# Designing a minibinder against an Adhaeribacter nuclear transport factor 2 family protein

Target sequence: MKSKILLTLFIFFGCVTHLMAQSLDDQSKILQKCIELPALQTHYPRTDNGTLKPLYVMQHAVSFPGNLNVTKNGKPVAFKSKEEVKTNGISAFFLFREFKVTQNSAQVDFAYYYNFQGTYEEFVPVTLELQKTGNTWSITQSKIQEK

Starting minibinder: MRRLYLEDVELIEEPDGSFRARLDGRNEEGRLVRINLDDDPFAEDGREFRRVIDRYDIIPRSFAPRYRDELDPDAKYRRITREQFERFLRRYRR

The two are predicted to dock like this:
């Protein structure tokens, strides 16, 4: 009886930890797909030497866990509050309106804002639908308003 | 003077009662652009809007909203019709 109770608790505890890890992993993979969209790449800020500057996601309508593993060119993508974006003078950022993830599908709605010049800014609205097969997320539909 | 093809105008009332506005459109290259104003552009003392008129040749197009990002759900958003905006422009172009 004691060994069956202990085994049951161990299995249950392991399942909960696994489900939490999958949720974070799914969010990271989906957000990574957003960051890697080919249509956005030419808008990412670069130094005069062509080196990618930091990329930012604004934590406002959609909040992300701070430990998401999302990178671009080996650099972590930073998550900033609306206040931090304003006070730090961040002029280029992702802003998500919707980020819904189920076990095997996702719906994402965001815009990438860039080229900030005082009151003037440019942006690219994006809507994605994704499907999970195995451990891989794939974009099944996209609407990217480059122009 | 740069050209702005204007497609949407929103007046935004903040929870504290202050006003700002968003002018969404396209530049001469066809890219989606936004001009953010920190005052009510339709008020008599709308200084920021006058600066926009001085810098941009504003050409109103069909006002069909293309994207709305609700950055502050506590604010009140009101779209301005093309007719309202054109009436306002005529006042400044005199």

All structures and outcomes here are computational predictions, not laboratory measurements.

## 1. P73T

Would the P73T mutant bind the target more weakly than the starting design, or more strongly? More weakly, the model predicts. The binder's loop residue P73 has no stable contact, and threonine only grazes target H60. Binder R34 and N36 gain contacts, so the interface does not explain the decline. Losing proline's rigidity may loosen the loop.

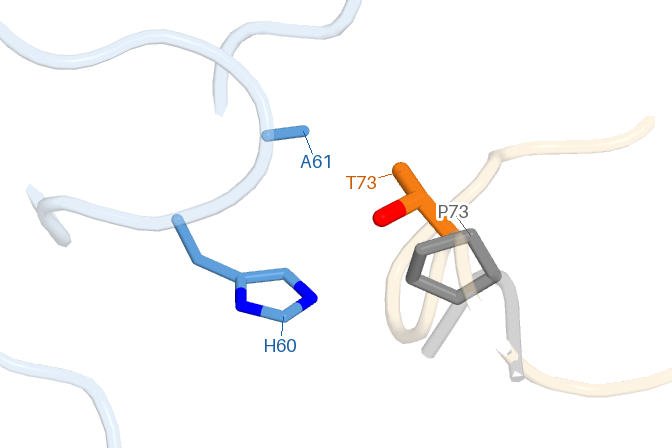
P73T near target H60 and A61, with the old side chain gray, the new one orange and target residues blue. The close-ups each come from a single predicted structure, whose polar contacts are dashed; the discussion ignores those that don't recur across predictions.

## 2. V33L, Y67I, L71A

How does binding shift, if at all, with V33L, Y67I and L71A? It is predicted to fall sharply, with no reliable placement of the binder. Beforehand, strand residue V33 rests on target Y120, while loop residues Y67 and L71 cover target A111, F123 and P125, and H60 and L95, respectively. Disturbing three packing sites at once may be too much, but no single replacement can be blamed.

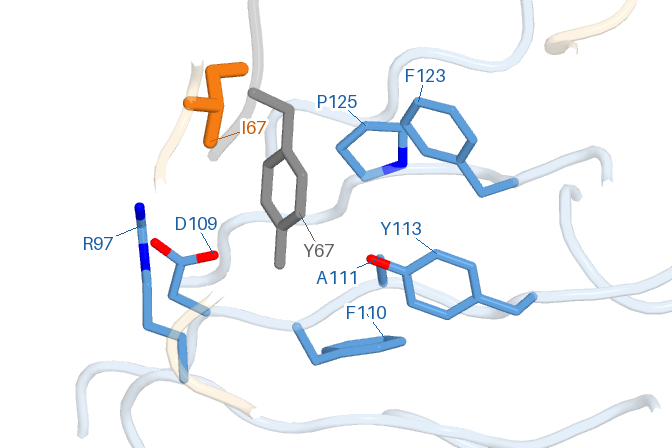
Y67I, overlaid on the earlier pose, with target R97, D109, A111, F123 and P125.

## 3. E48K

Would the E48K mutant outcompete the best design so far? No, it is expected to lose badly, and its docking becomes uncertain. E48, in the binder's first helix, only brushes target T119. That contact explains little, though the charge reversal could upset electrostatics within the arginine-rich binder.

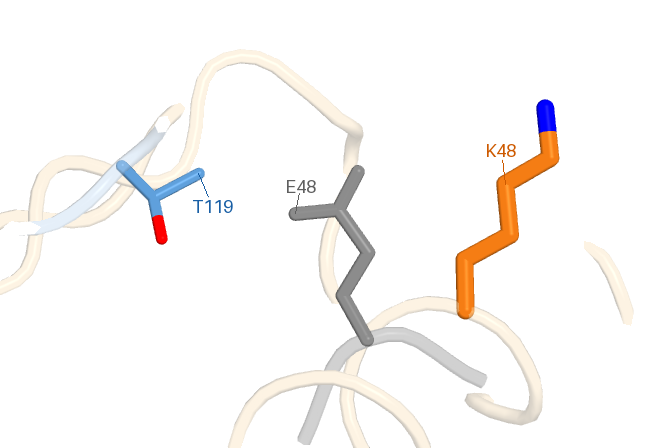
E48K beside target T119.

## 4. R31I

Would R31I weaken binding or strengthen it? The prediction is much weaker binding, without a dependable pose. R31, on the binder's third strand, forms a salt bridge with target E122. Isoleucine has neither the charge nor the reach for this, which suggests the bridge matters.

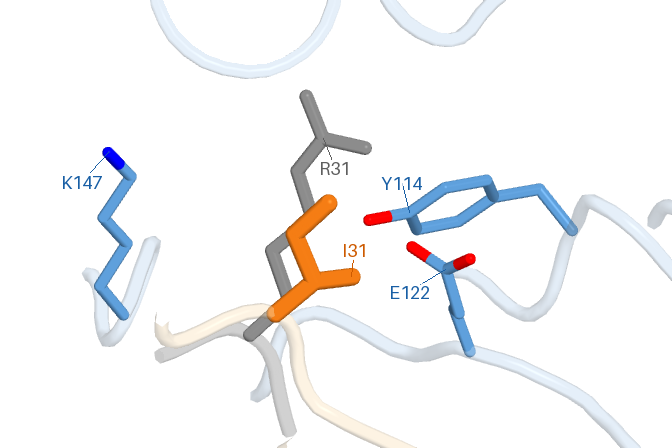
R31I, overlaid on the earlier pose, with target Y114, E122 and K147.

## 5. R31W, L32A

What happens to binding with R31W and L32A? Computed binding drops steeply, and no convincing complex forms. Tryptophan cannot keep the salt bridge to target E122. Alanine could retain L32's backbone hydrogen bond to target F123, but is too short to match its packing against F123 and P125. Either loss could contribute.

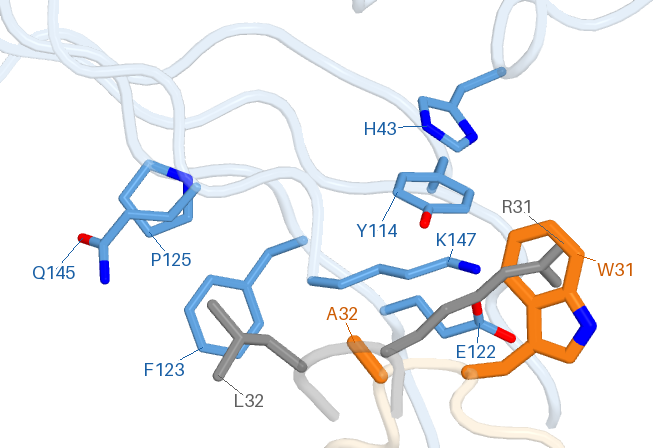
R31W and L32A, overlaid on the earlier pose, with target E122, F123 and P125.

## 6. D72R

Would D72R outcompete the best design so far? Yes, it is predicted to, and it is carried forward. The contacts do not show why: loop residue D72 skims target H60, arginine finds no lasting partner, and binder D69 loses its hydrogen bond to target Y113. The new charge may act indirectly on this acidic loop.

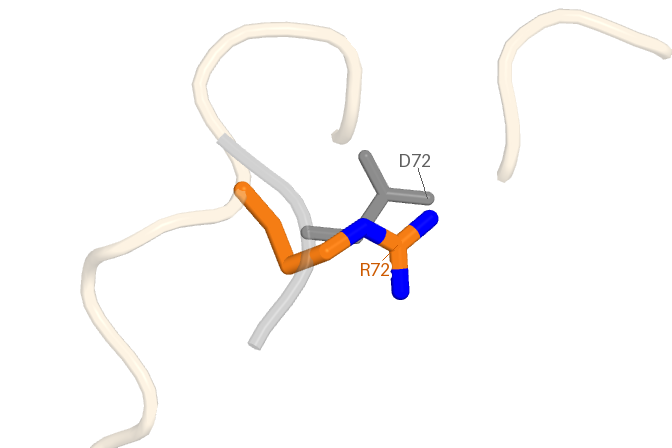
D72R, with the old binder overlaid on the new pose and no target residue near enough to draw.

## 7. Y67K, F88L

Would the Y67K, F88L mutant bind more weakly or more strongly? More strongly, by prediction, so both replacements stay. Y67 hydrogen-bonds to target R97 and packs against it, A111, F123 and P125. Lysine keeps only the R97 packing, despite their like charges, and adds a salt bridge to target D109.

Binder R34 and D69 gain hydrogen bonds to target Y113, and D69 pairs with target R97, while binder R68 loses its backbone bond there. These polar links plausibly outweigh the lost packing. Position 88, in the second helix, makes no steady contact either way, but its share cannot be separated.

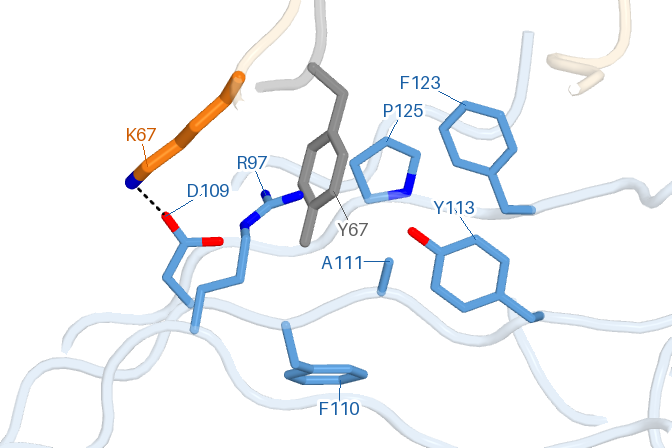
Y67K among target R97, D109, A111, F123 and P125.

## 8. V33I, E48Q, L71H

How does binding shift with V33I, E48Q and L71H? It shifts upward in the model, and all three are kept. I33 lies against target Y120 as valine does, perhaps filling more space while keeping the β-branching that suits a strand. Q48 lightly touches target T119, where E48 by now has no stable contact. Position 71 holds no steady contact before or after. None can be credited alone.

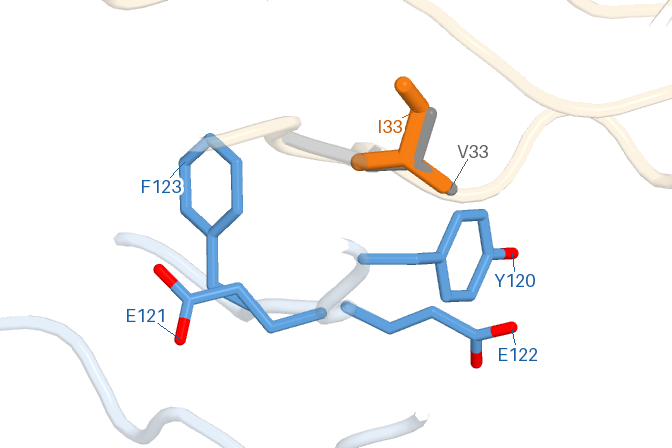
V33I with target Y120, E121, E122 and F123.

## 9. R50V, R55E, E70P

Would R50V, R55E and E70P together outcompete the best design so far? No, the mutant is predicted to lose heavily, with no trustworthy pose. Helix residue R55 hydrogen-bonds to target Q117, and loop residue E70 bonds to and leans on target H60. Glutamate reverses the charge at 55, and proline offers no polar side chain at 70. R50 has no steady contact, though valine could destabilize its helix. The causes remain entangled.

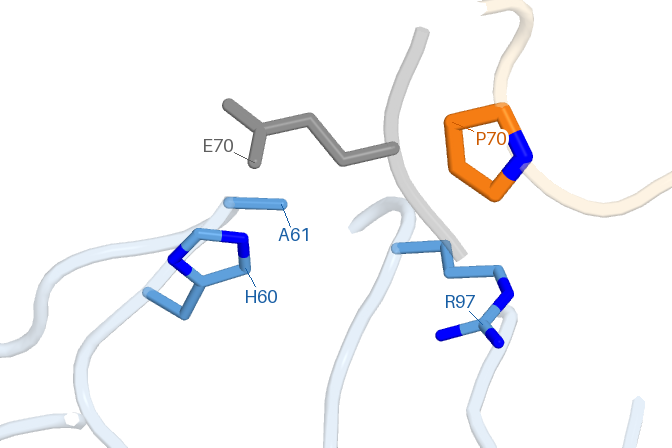
E70P near target H60, A61 and R97.

## 10. R26K, D69R

Would R26K with D69R bind more weakly or more strongly? More weakly, according to the model. On the second strand, lysine loses R26's faint touch on target K147. D69 packs against target L95 and hydrogen-bonds to Y113, whereas arginine merely grazes target R97. Binder E70 picks up a bond to Y113, but binder K67 loses its contacts with target D109 and R97. Crowded positive charges may displace the loop, although R26K could also contribute.

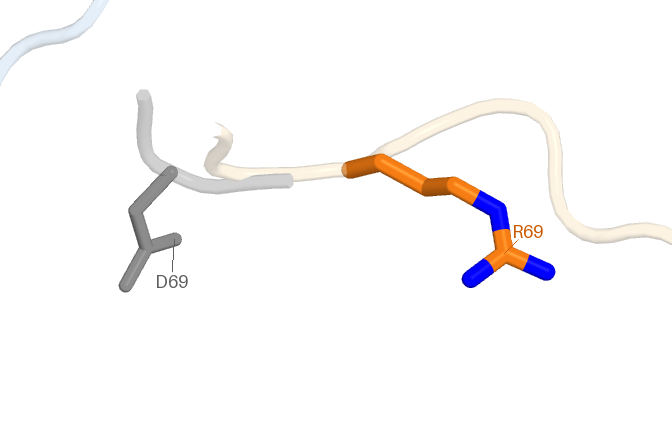
D69R, with the old binder overlaid on the new pose and no target residue near enough to draw.

## 11. R26Y

How does binding respond to R26Y? Predicted binding falls greatly, and the binder's position becomes unclear. R26 only just reaches target K147, too slight a contact to explain this. Arginine may instead support the binder's own sheet.

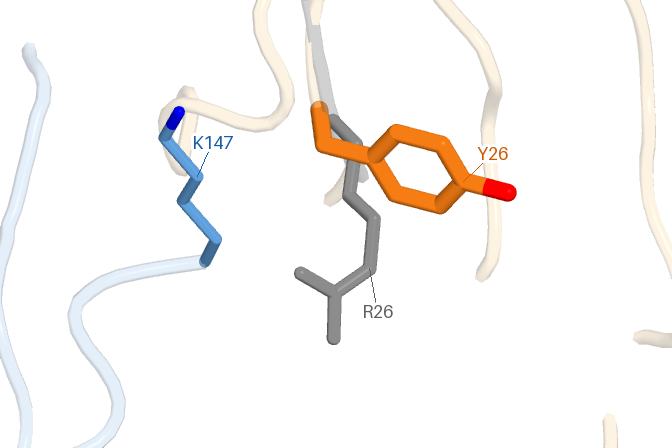
R26Y, overlaid on the earlier pose, beside target K147.

## 12. N36D, R55K, D69E

Would the N36D, R55K, D69E mutant outcompete the best design so far? No, it is expected to trail far behind, lacking a settled pose. Strand residue N36 pairs with the backbone of target T119 and hydrogen-bonds to E121, which aspartate could repel. K55 and E69 keep their charges but change their reach toward target Q117 and Y113, respectively. Any of these conservative-looking changes could be responsible.

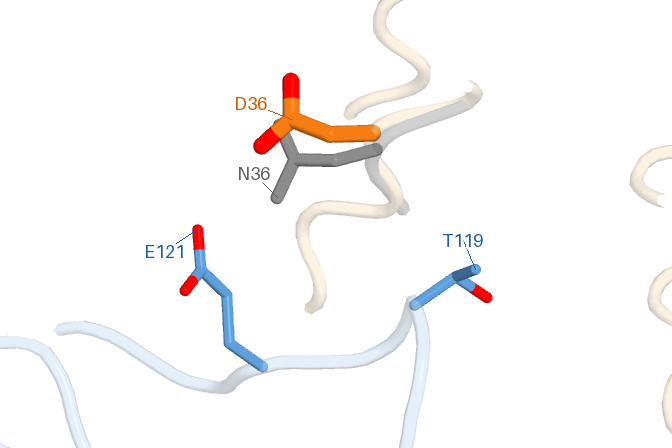
N36D, overlaid on the earlier pose, with target T119 and E121.

## 13. R34T

Would R34T make binding weaker or stronger? Far weaker, the model indicates, with no credible docking. R34, on the third strand, pairs with the backbone of target E121, lies across E121 and F123, and hydrogen-bonds to Y113. Threonine suits strands, but is probably too short to span these residues.

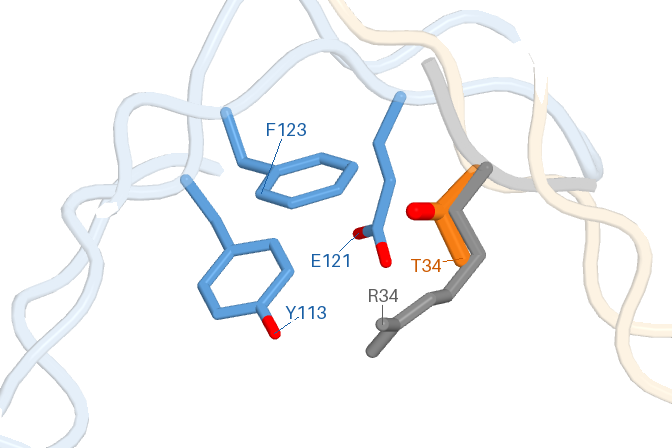
R34T, overlaid on the earlier pose, with target Y113, E121 and F123.

## 14. R34G, Q48Y, D69V

How does binding shift with R34G, Q48Y and D69V? It is computed to shift far downward. G34 keeps only the backbone bond to target E121, and Y48 loses the light touch on T119. V69 gives up its bond to target Y113 but packs against L95, R97, F110 and A111.

Binder R22 gains a salt bridge to target E121 and binder E70 settles against L95, yet binder L4, N27 and I35 all leave target Y120. The result fits a need for a long side chain at 34, without isolating it.

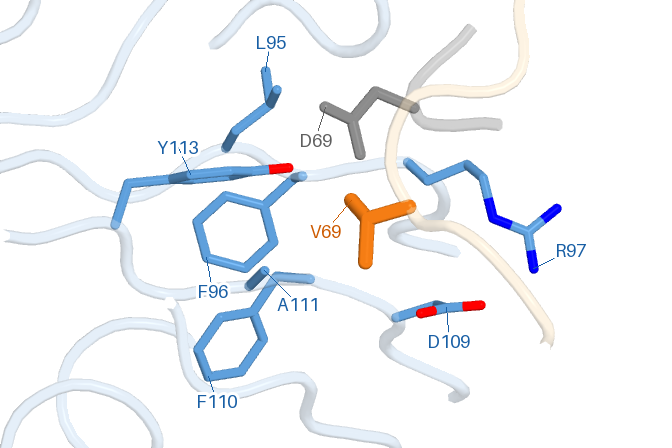
D69V among target L95, R97, F110, A111 and Y113.

## 15. N27H

Would N27H outcompete the best design so far? No, it is predicted to lose by a wide margin. N27, on the second strand, hydrogen-bonds to target Y120 and E122, while histidine only brushes E122. Binder L4 and I33 also lose their packing on Y120, suggesting that the compact amide helps organize this patch.

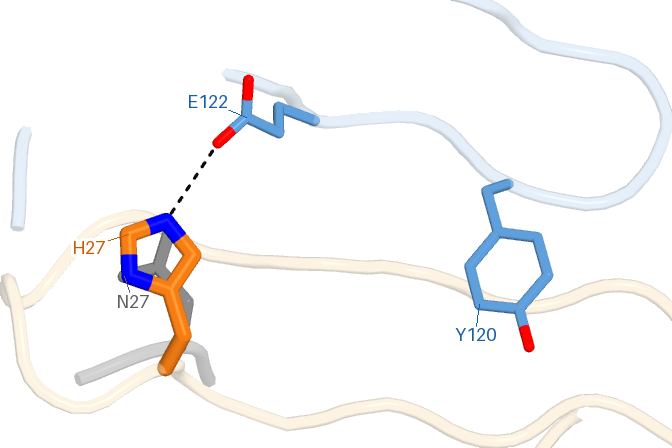
N27H beside target Y120 and E122.

## What the predictions favor

The best design overall is mutant 8, carrying V33I, E48Q, Y67K, L71H, D72R and F88L. Its modelled interface is confident, and its predicted binding is far better than the starting design's.

Final sequence: MRRLYLEDVELIEEPDGSFRARLDGRNEEGRLIRINLDDDPFAEDGRQFRRVIDRYDIIPRSFAPRKRDEHRPDAKYRRITREQFERLLRRYRR

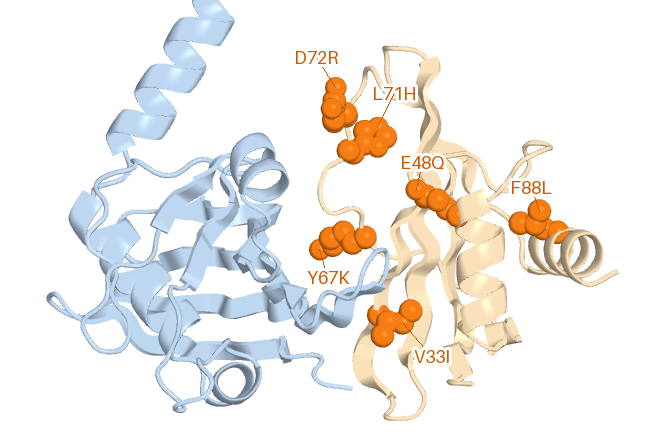
The final complex, with the target pale blue, the binder pale orange and changed side chains as orange spheres.

The predictions favor a binder strand that pairs through the backbones of L32, R34 and N36 with target F123, E121 and T119. Binder L4, I33, I35 and Y56 surround target Y120 with hydrophobic surface, while L32 covers F123 and P125. Single replacements give the firmest guidance: a small amide at 27 for target Y120 and E122, a positive charge at 31 for E122, and a long arginine at 34 reaching Y113.

Support is less direct for binder K67 facing target D109, D69 facing Y113, E70 facing H60 and R55 facing Q117. Away from the main contacts, the model prefers arginine at 72 and proline at 73, and disfavors tyrosine at 26 and lysine at 48. Above all, the predictions argue against shortening R34, removing the charge at 31 or disturbing the cluster around target Y120.